Substitutions in a nanobody against ribosomal protein bS20

Target, the bacterial small ribosomal subunit protein bS20: MPNIKSAIKRVQITRKRTLRNASLKSMLRTSIKKFHVTLQSGNLEAAERQLREAIRRIDKSVTKGILHRNAAARKKSRLTRKFQAAVKEQQTQQTA

Starting nanobody, numbered sequentially along the chain: EVQLVESGGGLVQAGGSLRLFCAASGFTIEGKSIAWLRQAPGKRREWVALISLTDTTDYADSVKDRFTISRDNAKNTVSLQMNSLKPEDTAIYFCARFGGNNRFLWGQGTQVTVSS

Modelled complex:
């Protein structure tokens, strides 16, 4: 029979990892939503900071095994391209 | 104070090359989006190139494959390599960053003149 202390420790590790992953997923979703809202308002400086934070959280999700590397690359590319489009659009709208 | 200073402009023959530099002071360019724009005589300022916070690049169709934007974090500069220059590339070139209050910051510009 497996060691009872080893089985208890394995259950505790699995529980902590599950809670951590749910928290990380929630924070990632929040950071992406915040980026989109800020970008839509036209605050490019704040949106850039929020995009940088979202990128950090995407990279962390890969490290923690929550996202596959290819999925993370697609997320980062899509967000970055949306930001670049907004920058170019705002530049053409300003007469200064 | 936050400033951008363009340099490297000049007179060049059609088909020639020129490299522009954008020196930033008062902030670091690492992890920040920087653009090049240009303004030809009698025309509106137009977007030329962009380097994103993640170093991806984008170019106006009119300069694609001839111009290359890059950054040097150690020197705190962004550069624009311009190859196969044409008379229609004649303009004042500006580097730009979106600053506070969602307004763009840019310098005085550097003149590029391409003779035929």
């Amino acid at each position: 029979m497996p060691n009872i202390k080893s089985a208890i420790k394995r259950v505790q590790i699995t529980r902590k990892r599950t809670l951590r992953n749910a928290s990380l997923k929630s924070m990632l979703r929040t950071s992406i939503k915040k980026f989109h809202v800020t970008l839509q308002s036209g605050n490019l400086e704040a949106a850039e900071r929020q995009l940088r934070e979202a990128i950090r959280r995407i990279d962390k999700s890969v490290t923690k095994g929550i996202l596959h590397r290819n999925a993370a690359a697609r997320k980062k590319s899509r967000l970055t391209r949306k930001f670049q489009a907004a920058v170019k659009e705002q530049q053409t709208q300003q007469t200064a | 104070e936050v400033q951008l200073v363009e340099s490297g402009g000049g007179l060049v023959q059609a088909g020639g090359s020129l490299r522009l530099f954008c020196a930033a002071s008062g902030f670091t360019i690492e992890g920040k989006s920087i653009a090049w724009l240009r303004q030809a005589p009698g025309k509106r300022r137009e977007w030329v190139a962009l380097i994103s916070l993640t170093d991806t690049t984008d170019y106006a169709d009119s300069v694609k494959d001839r111009f290359t934007i890059s950054r040097d974090n150690a020197k705190n500069t962004v550069s624009l390599q311009m190859n196969s220059l044409k008379p229609e590339d004649t303009a004042i070139y500006f580097c730009a960053r979106f600053g506070g209050n969602n307004r763009f910051l840019w310098g005085q510009g550097t003149q590029v003149t391409v003779s035929s």

All structures and changes in binding here are computed predictions, unconfirmed by measurement.

1. Problem: What does p.Phe104Val, in the nanobody's CDR3, do? Solution: Predicted affinity falls sharply. Phe104 lies against target Val87, Gln90, Gln91 and Gln94, whereas the variant cannot be placed with confidence. Valine is probably too short to cover this surface at the helix end.

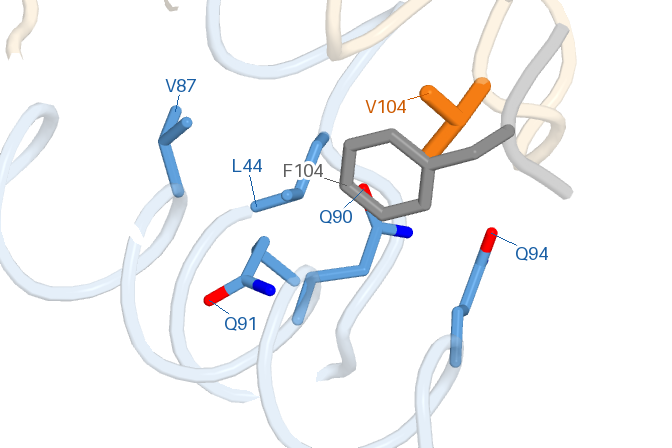
The substitution p.Phe104Val, with the old side chain gray, the new one orange, and target residues including Val87, Gln90, Gln91 and Gln94 blue. These views use one predicted model apiece and draw its polar contacts as dashes; a bond that most other predictions lack is treated as absent in the text.

2. Problem: How does the larger CDR3 ring of p.Phe98Trp fare? Solution: It is about level by the score and is not kept. Either ring meets target Leu44, Glu45, Glu48, Phe83 and Val87. Binder Thr54 and Trp106 pick up target Ile55 and Thr95 respectively, while binder Leu53 loses target Glu48, with no evident net benefit.

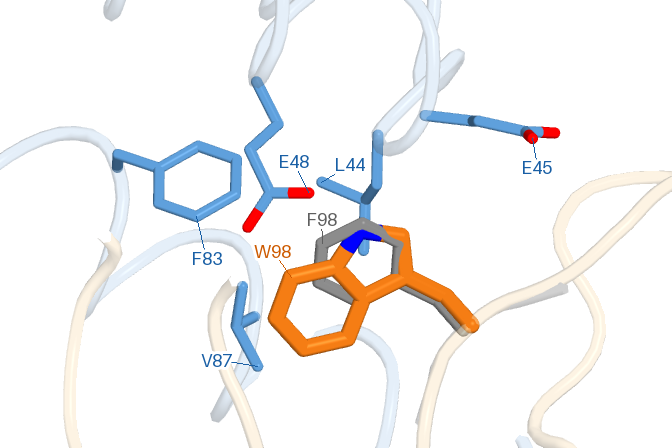
The substitution p.Phe98Trp amid target Leu44, Glu45, Glu48, Phe83 and Val87.

3. Problem: What follows from p.Ser33Gly in CDR1? Solution: The variant is a far poorer predicted binder. Ser33 hydrogen-bonds to target Glu48 through both backbone and side chain, and no reliable complex emerges with glycine. Removing the side chain may leave a gap or loosen the backbone that holds this glutamate.

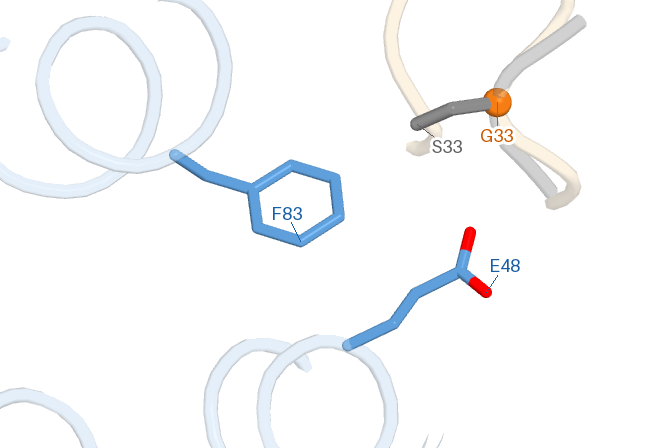
The substitution p.Ser33Gly beside target Glu48 and Phe83.

4. Problem: What is the effect of p.Arg97Tyr in CDR3? Solution: It is greatly inferior by the score. Arg97 forms a salt bridge with target Glu48. Neutral tyrosine cannot supply that charge pairing, which may be why the variant's placement becomes uncertain.

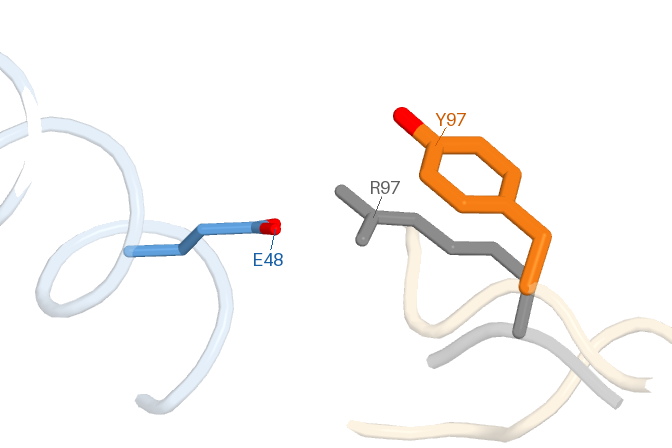
The substitution p.Arg97Tyr near target Glu48.

5. Problem: How does p.Lys32Leu in CDR1 compare? Solution: Predicted affinity falls. Lys32 only grazes target Glu48 and Arg52, and the variant has no dependable pose, so contacts explain little. A positive charge near that glutamate may help.

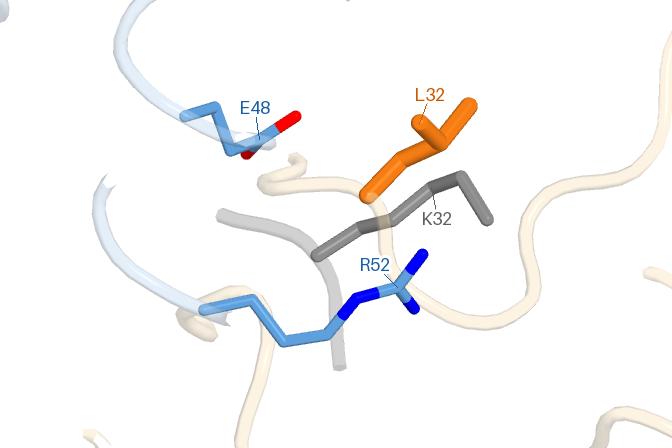
The substitution p.Lys32Leu with target Glu48 and Arg52.

6. Problem: What happens with p.Leu53Gln in CDR2? Solution: This is a much poorer predicted binder. Leu53 nestles among target Glu48, Leu51, Arg52 and Phe83, whose carbon-rich parts offer a greasy surface. Glutamine's contacts are uncertain, but burying its polar amide there would plausibly be costly.

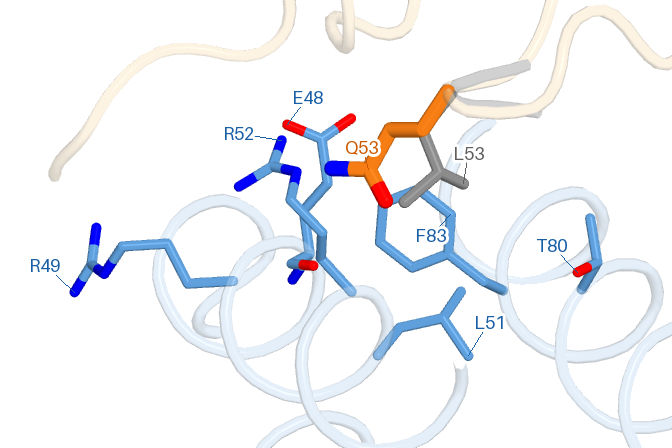
The substitution p.Leu53Gln, laid onto the earlier design's pose, among target Glu48, Leu51, Arg52 and Phe83.

7. Problem: What comes of p.Leu50Phe/p.Arg97His, in CDR2 and CDR3? Solution: Predicted affinity falls steeply. Binder Leu50 rests on target Gln84 and binder Arg97 pairs with target Glu48, but the variant yields no trustworthy arrangement. Mostly neutral histidine probably forfeits the salt bridge, echoing step 4, though neither substitution is isolated.

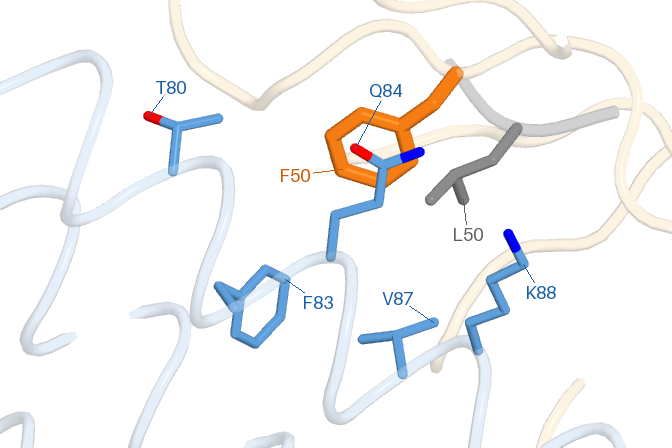
The substitution p.Leu50Phe near target Phe83, Gln84, Val87 and Lys88.

8. Problem: How does p.Thr54Ser/p.Asn102Asp, in the same loops, perform? Solution: The pair is far inferior by the score, with no confident placement. Binder Thr54 merely brushes target Ile55 and Thr80. Binder Asn102 hydrogen-bonds to the target's Gly42 backbone, touches target Asn43 and bonds through its own backbone to target Gln94. Aspartate's side chain cannot donate a hydrogen bond, a possible cause, although the serine may contribute.

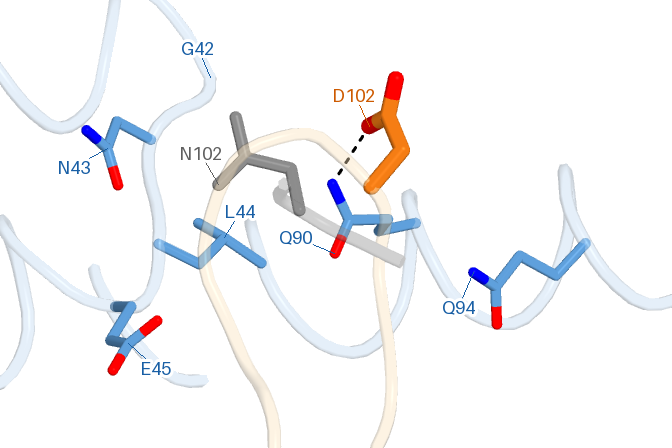
The substitution p.Asn102Asp beside target Gly42, Asn43 and Gln94.

9. Problem: What does p.Gly31Phe/p.Asn102Tyr, in CDR1 and CDR3, do? Solution: Predicted affinity rises, and this variant replaces the starting nanobody as the working design. Phe31 leans on target Arg52, where glycine made a backbone hydrogen bond. Tyr102 gives up the hydrogen bond to target Gly42 but lies against the target's Gly42 and Asn43, keeping the backbone bond to target Gln94. Broad aromatic contact may outweigh the lost bonds, but this step cannot divide the credit.

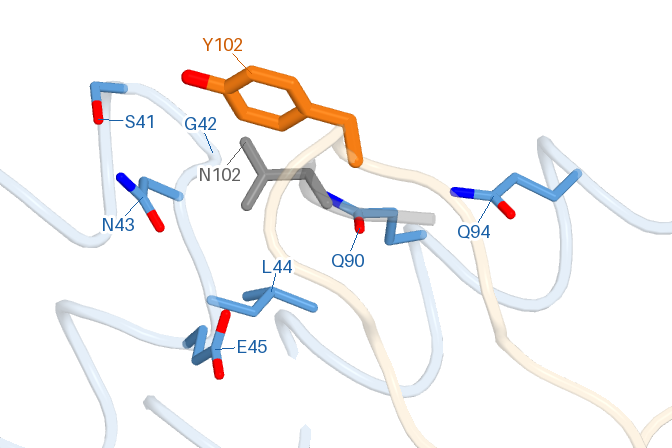
The substitution p.Asn102Tyr beside target Gly42, Asn43 and Gln94.

10. Problem: How does the working design respond to p.Asp58Leu in CDR2? Solution: The variant is a far poorer predicted binder. Asp58 makes a salt bridge with target Lys88, and with leucine the pose is unresolved. The likely cost is leaving that lysine without its negative partner.

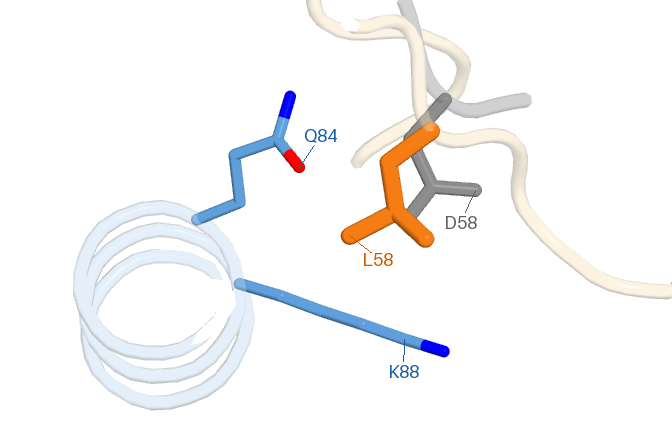
The substitution p.Asp58Leu near target Gln84 and Lys88.

11. Problem: What does p.Phe104Val do in this background? Solution: Again predicted affinity falls sharply. Here Phe104 contacts target Gln90, Gln91 and Gln94, with a backbone hydrogen bond to the last. Valine gives no credible complex, reinforcing the inference that the ring's reach matters.

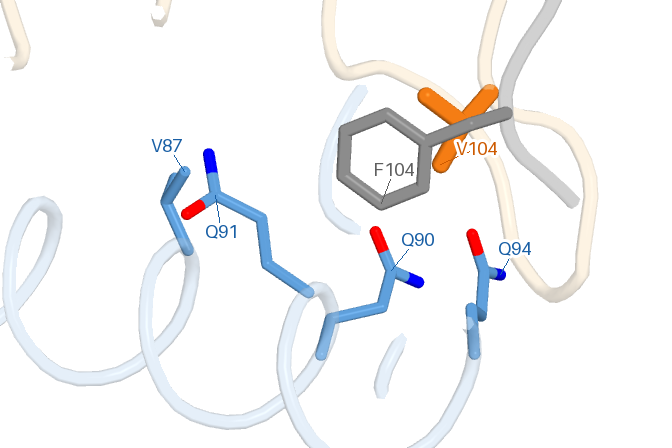
The substitution p.Phe104Val with target Val87, Gln90, Gln91 and Gln94.

12. Problem: What results from p.Leu50Phe/p.Leu53Met, both in CDR2? Solution: The variant is greatly inferior by the score and cannot be positioned reliably. Binder Leu50 touches target Gln84 and Val87, while binder Leu53 meets target Glu48, Leu51 and Arg52. Both replacements are hydrophobic, so shape may be the difficulty, at either site or both.

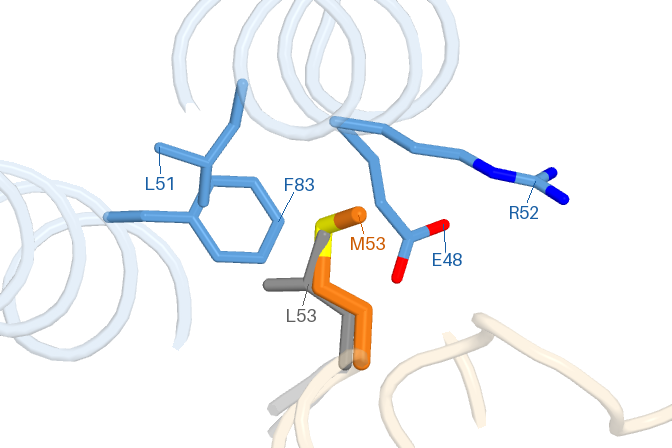
The substitution p.Leu53Met among target Glu48, Leu51, Arg52 and Phe83.

13. Problem: How does p.Phe98Pro in CDR3 fare? Solution: The variant is a better predicted binder and becomes the working design. Pro98 retains target Leu44 and Glu45 but gives up target Glu48, Phe83 and Val87, and binder Leu53 also loses target Glu48. These losses do not explain the gain. Proline may steady the loop, at a position where the extra bulk of step 2 brings nothing.

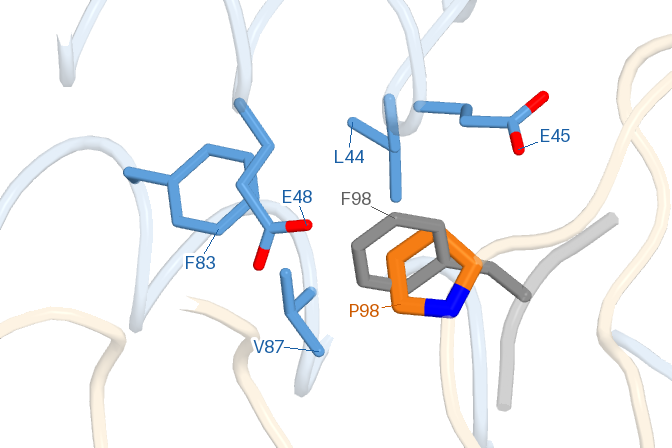
The substitution p.Phe98Pro amid target Leu44, Glu45, Glu48, Phe83 and Val87.

14. Problem: What about the adjacent p.Gly99Arg? Solution: Predicted affinity is essentially unchanged, and glycine stays. Like glycine, arginine only skims target Glu45, forming no salt bridge. Binder Asn101 gains a hydrogen bond and close contact with target Asn43, perhaps offset as binder Tyr102 leaves that residue and binder Phe104 leaves target Leu44.

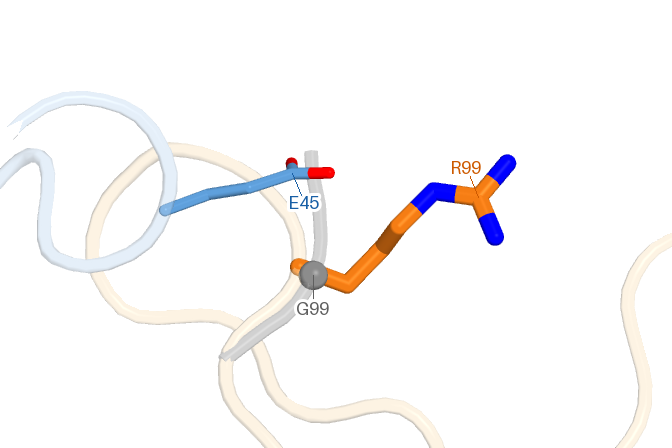
The substitution p.Gly99Arg near target Glu45.

15. Problem: What follows from p.Ser33Leu in CDR1? Solution: It is superior by the score and is carried forward. Leu33 loses serine's side-chain hydrogen bond to target Glu48, preserves the backbone one, and reaches target Phe83, Gln84 and Val87. Binder Lys32 also settles against target Glu48, and binder Leu50 against target Lys88. Together with step 3, this suggests that filling the largely hydrophobic space matters more than having a hydroxyl.

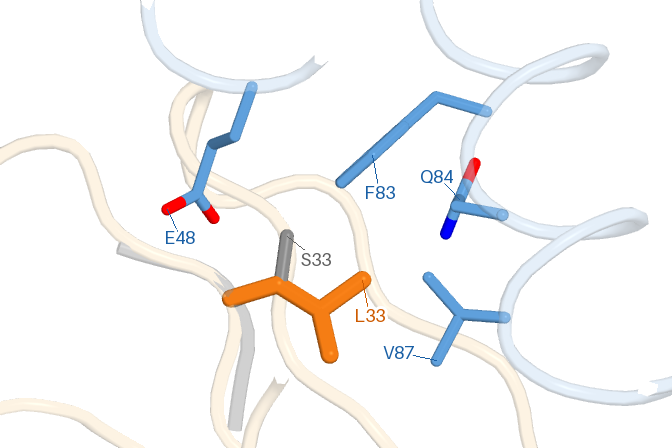
The substitution p.Ser33Leu with target Glu48, Phe83, Gln84 and Val87.

16. Problem: What does the CDR1 reversion p.Phe31Gly do? Solution: It gives a comparable predicted binder, so the working design keeps Phe31. Glycine trades ring contact with target Arg52 for a backbone hydrogen bond. Binder Thr56 gains a hydrogen bond to target Gln84, while binder Lys32 approaches the like charge of target Arg52. The ring seems dispensable here, hinting that Tyr102 drives the gain in step 9, although the background differs.

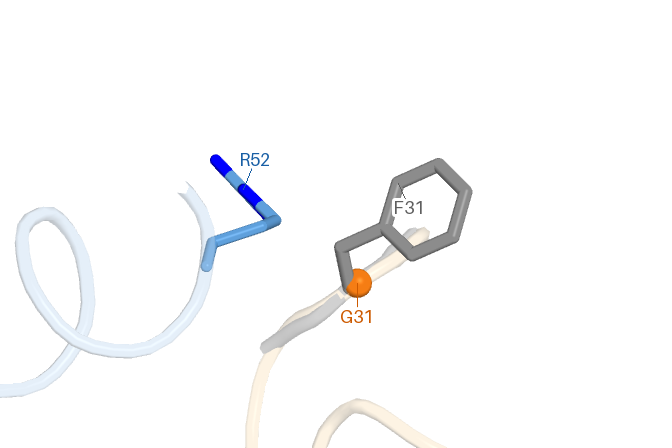
The substitution p.Phe31Gly beside target Arg52.

The best design overall, a far better predicted binder than the start, carries p.Gly31Phe/p.Ser33Leu/p.Phe98Pro/p.Asn102Tyr: EVQLVESGGGLVQAGGSLRLFCAASGFTIEFKLIAWLRQAPGKRREWVALISLTDTTDYADSVKDRFTISRDNAKNTVSLQMNSLKPEDTAIYFCARPGGNYRFLWGQGTQVTVSS

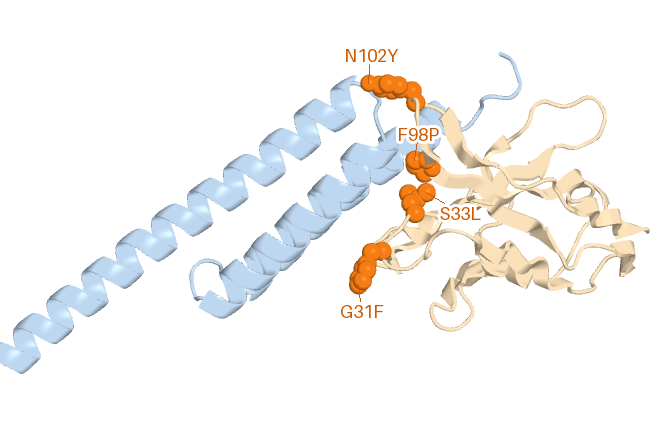
The final complex, with the target pale blue, the binder pale orange and side chains that differ from the start as orange spheres.

Against this target, the predictions favor opposite charges for its Glu48 and Lys88, supplied by binder Arg97 and Asp58. They also favor well-fitted hydrophobic side chains along the helices: binder Leu33 against target Phe83 and Val87, binder Leu53 against target Leu51 and Arg52, and the large ring of binder Phe104 across target Leu44, Val87, Gln90 and Gln91. In the binder's CDR3 they prefer proline at 98 and probably tyrosine at 102, while binder positions 31 and 99 tolerate the alternatives tried.

They disfavor removing either salt bridge and, in the binder, shrinking Phe104 to valine or placing glycine at 33, glutamine at 53 or leucine at 32. The binder's Phe50, Met53, Ser54, His97 and Asp102 variants appear only in losing pairs, so their individual effects remain uncertain.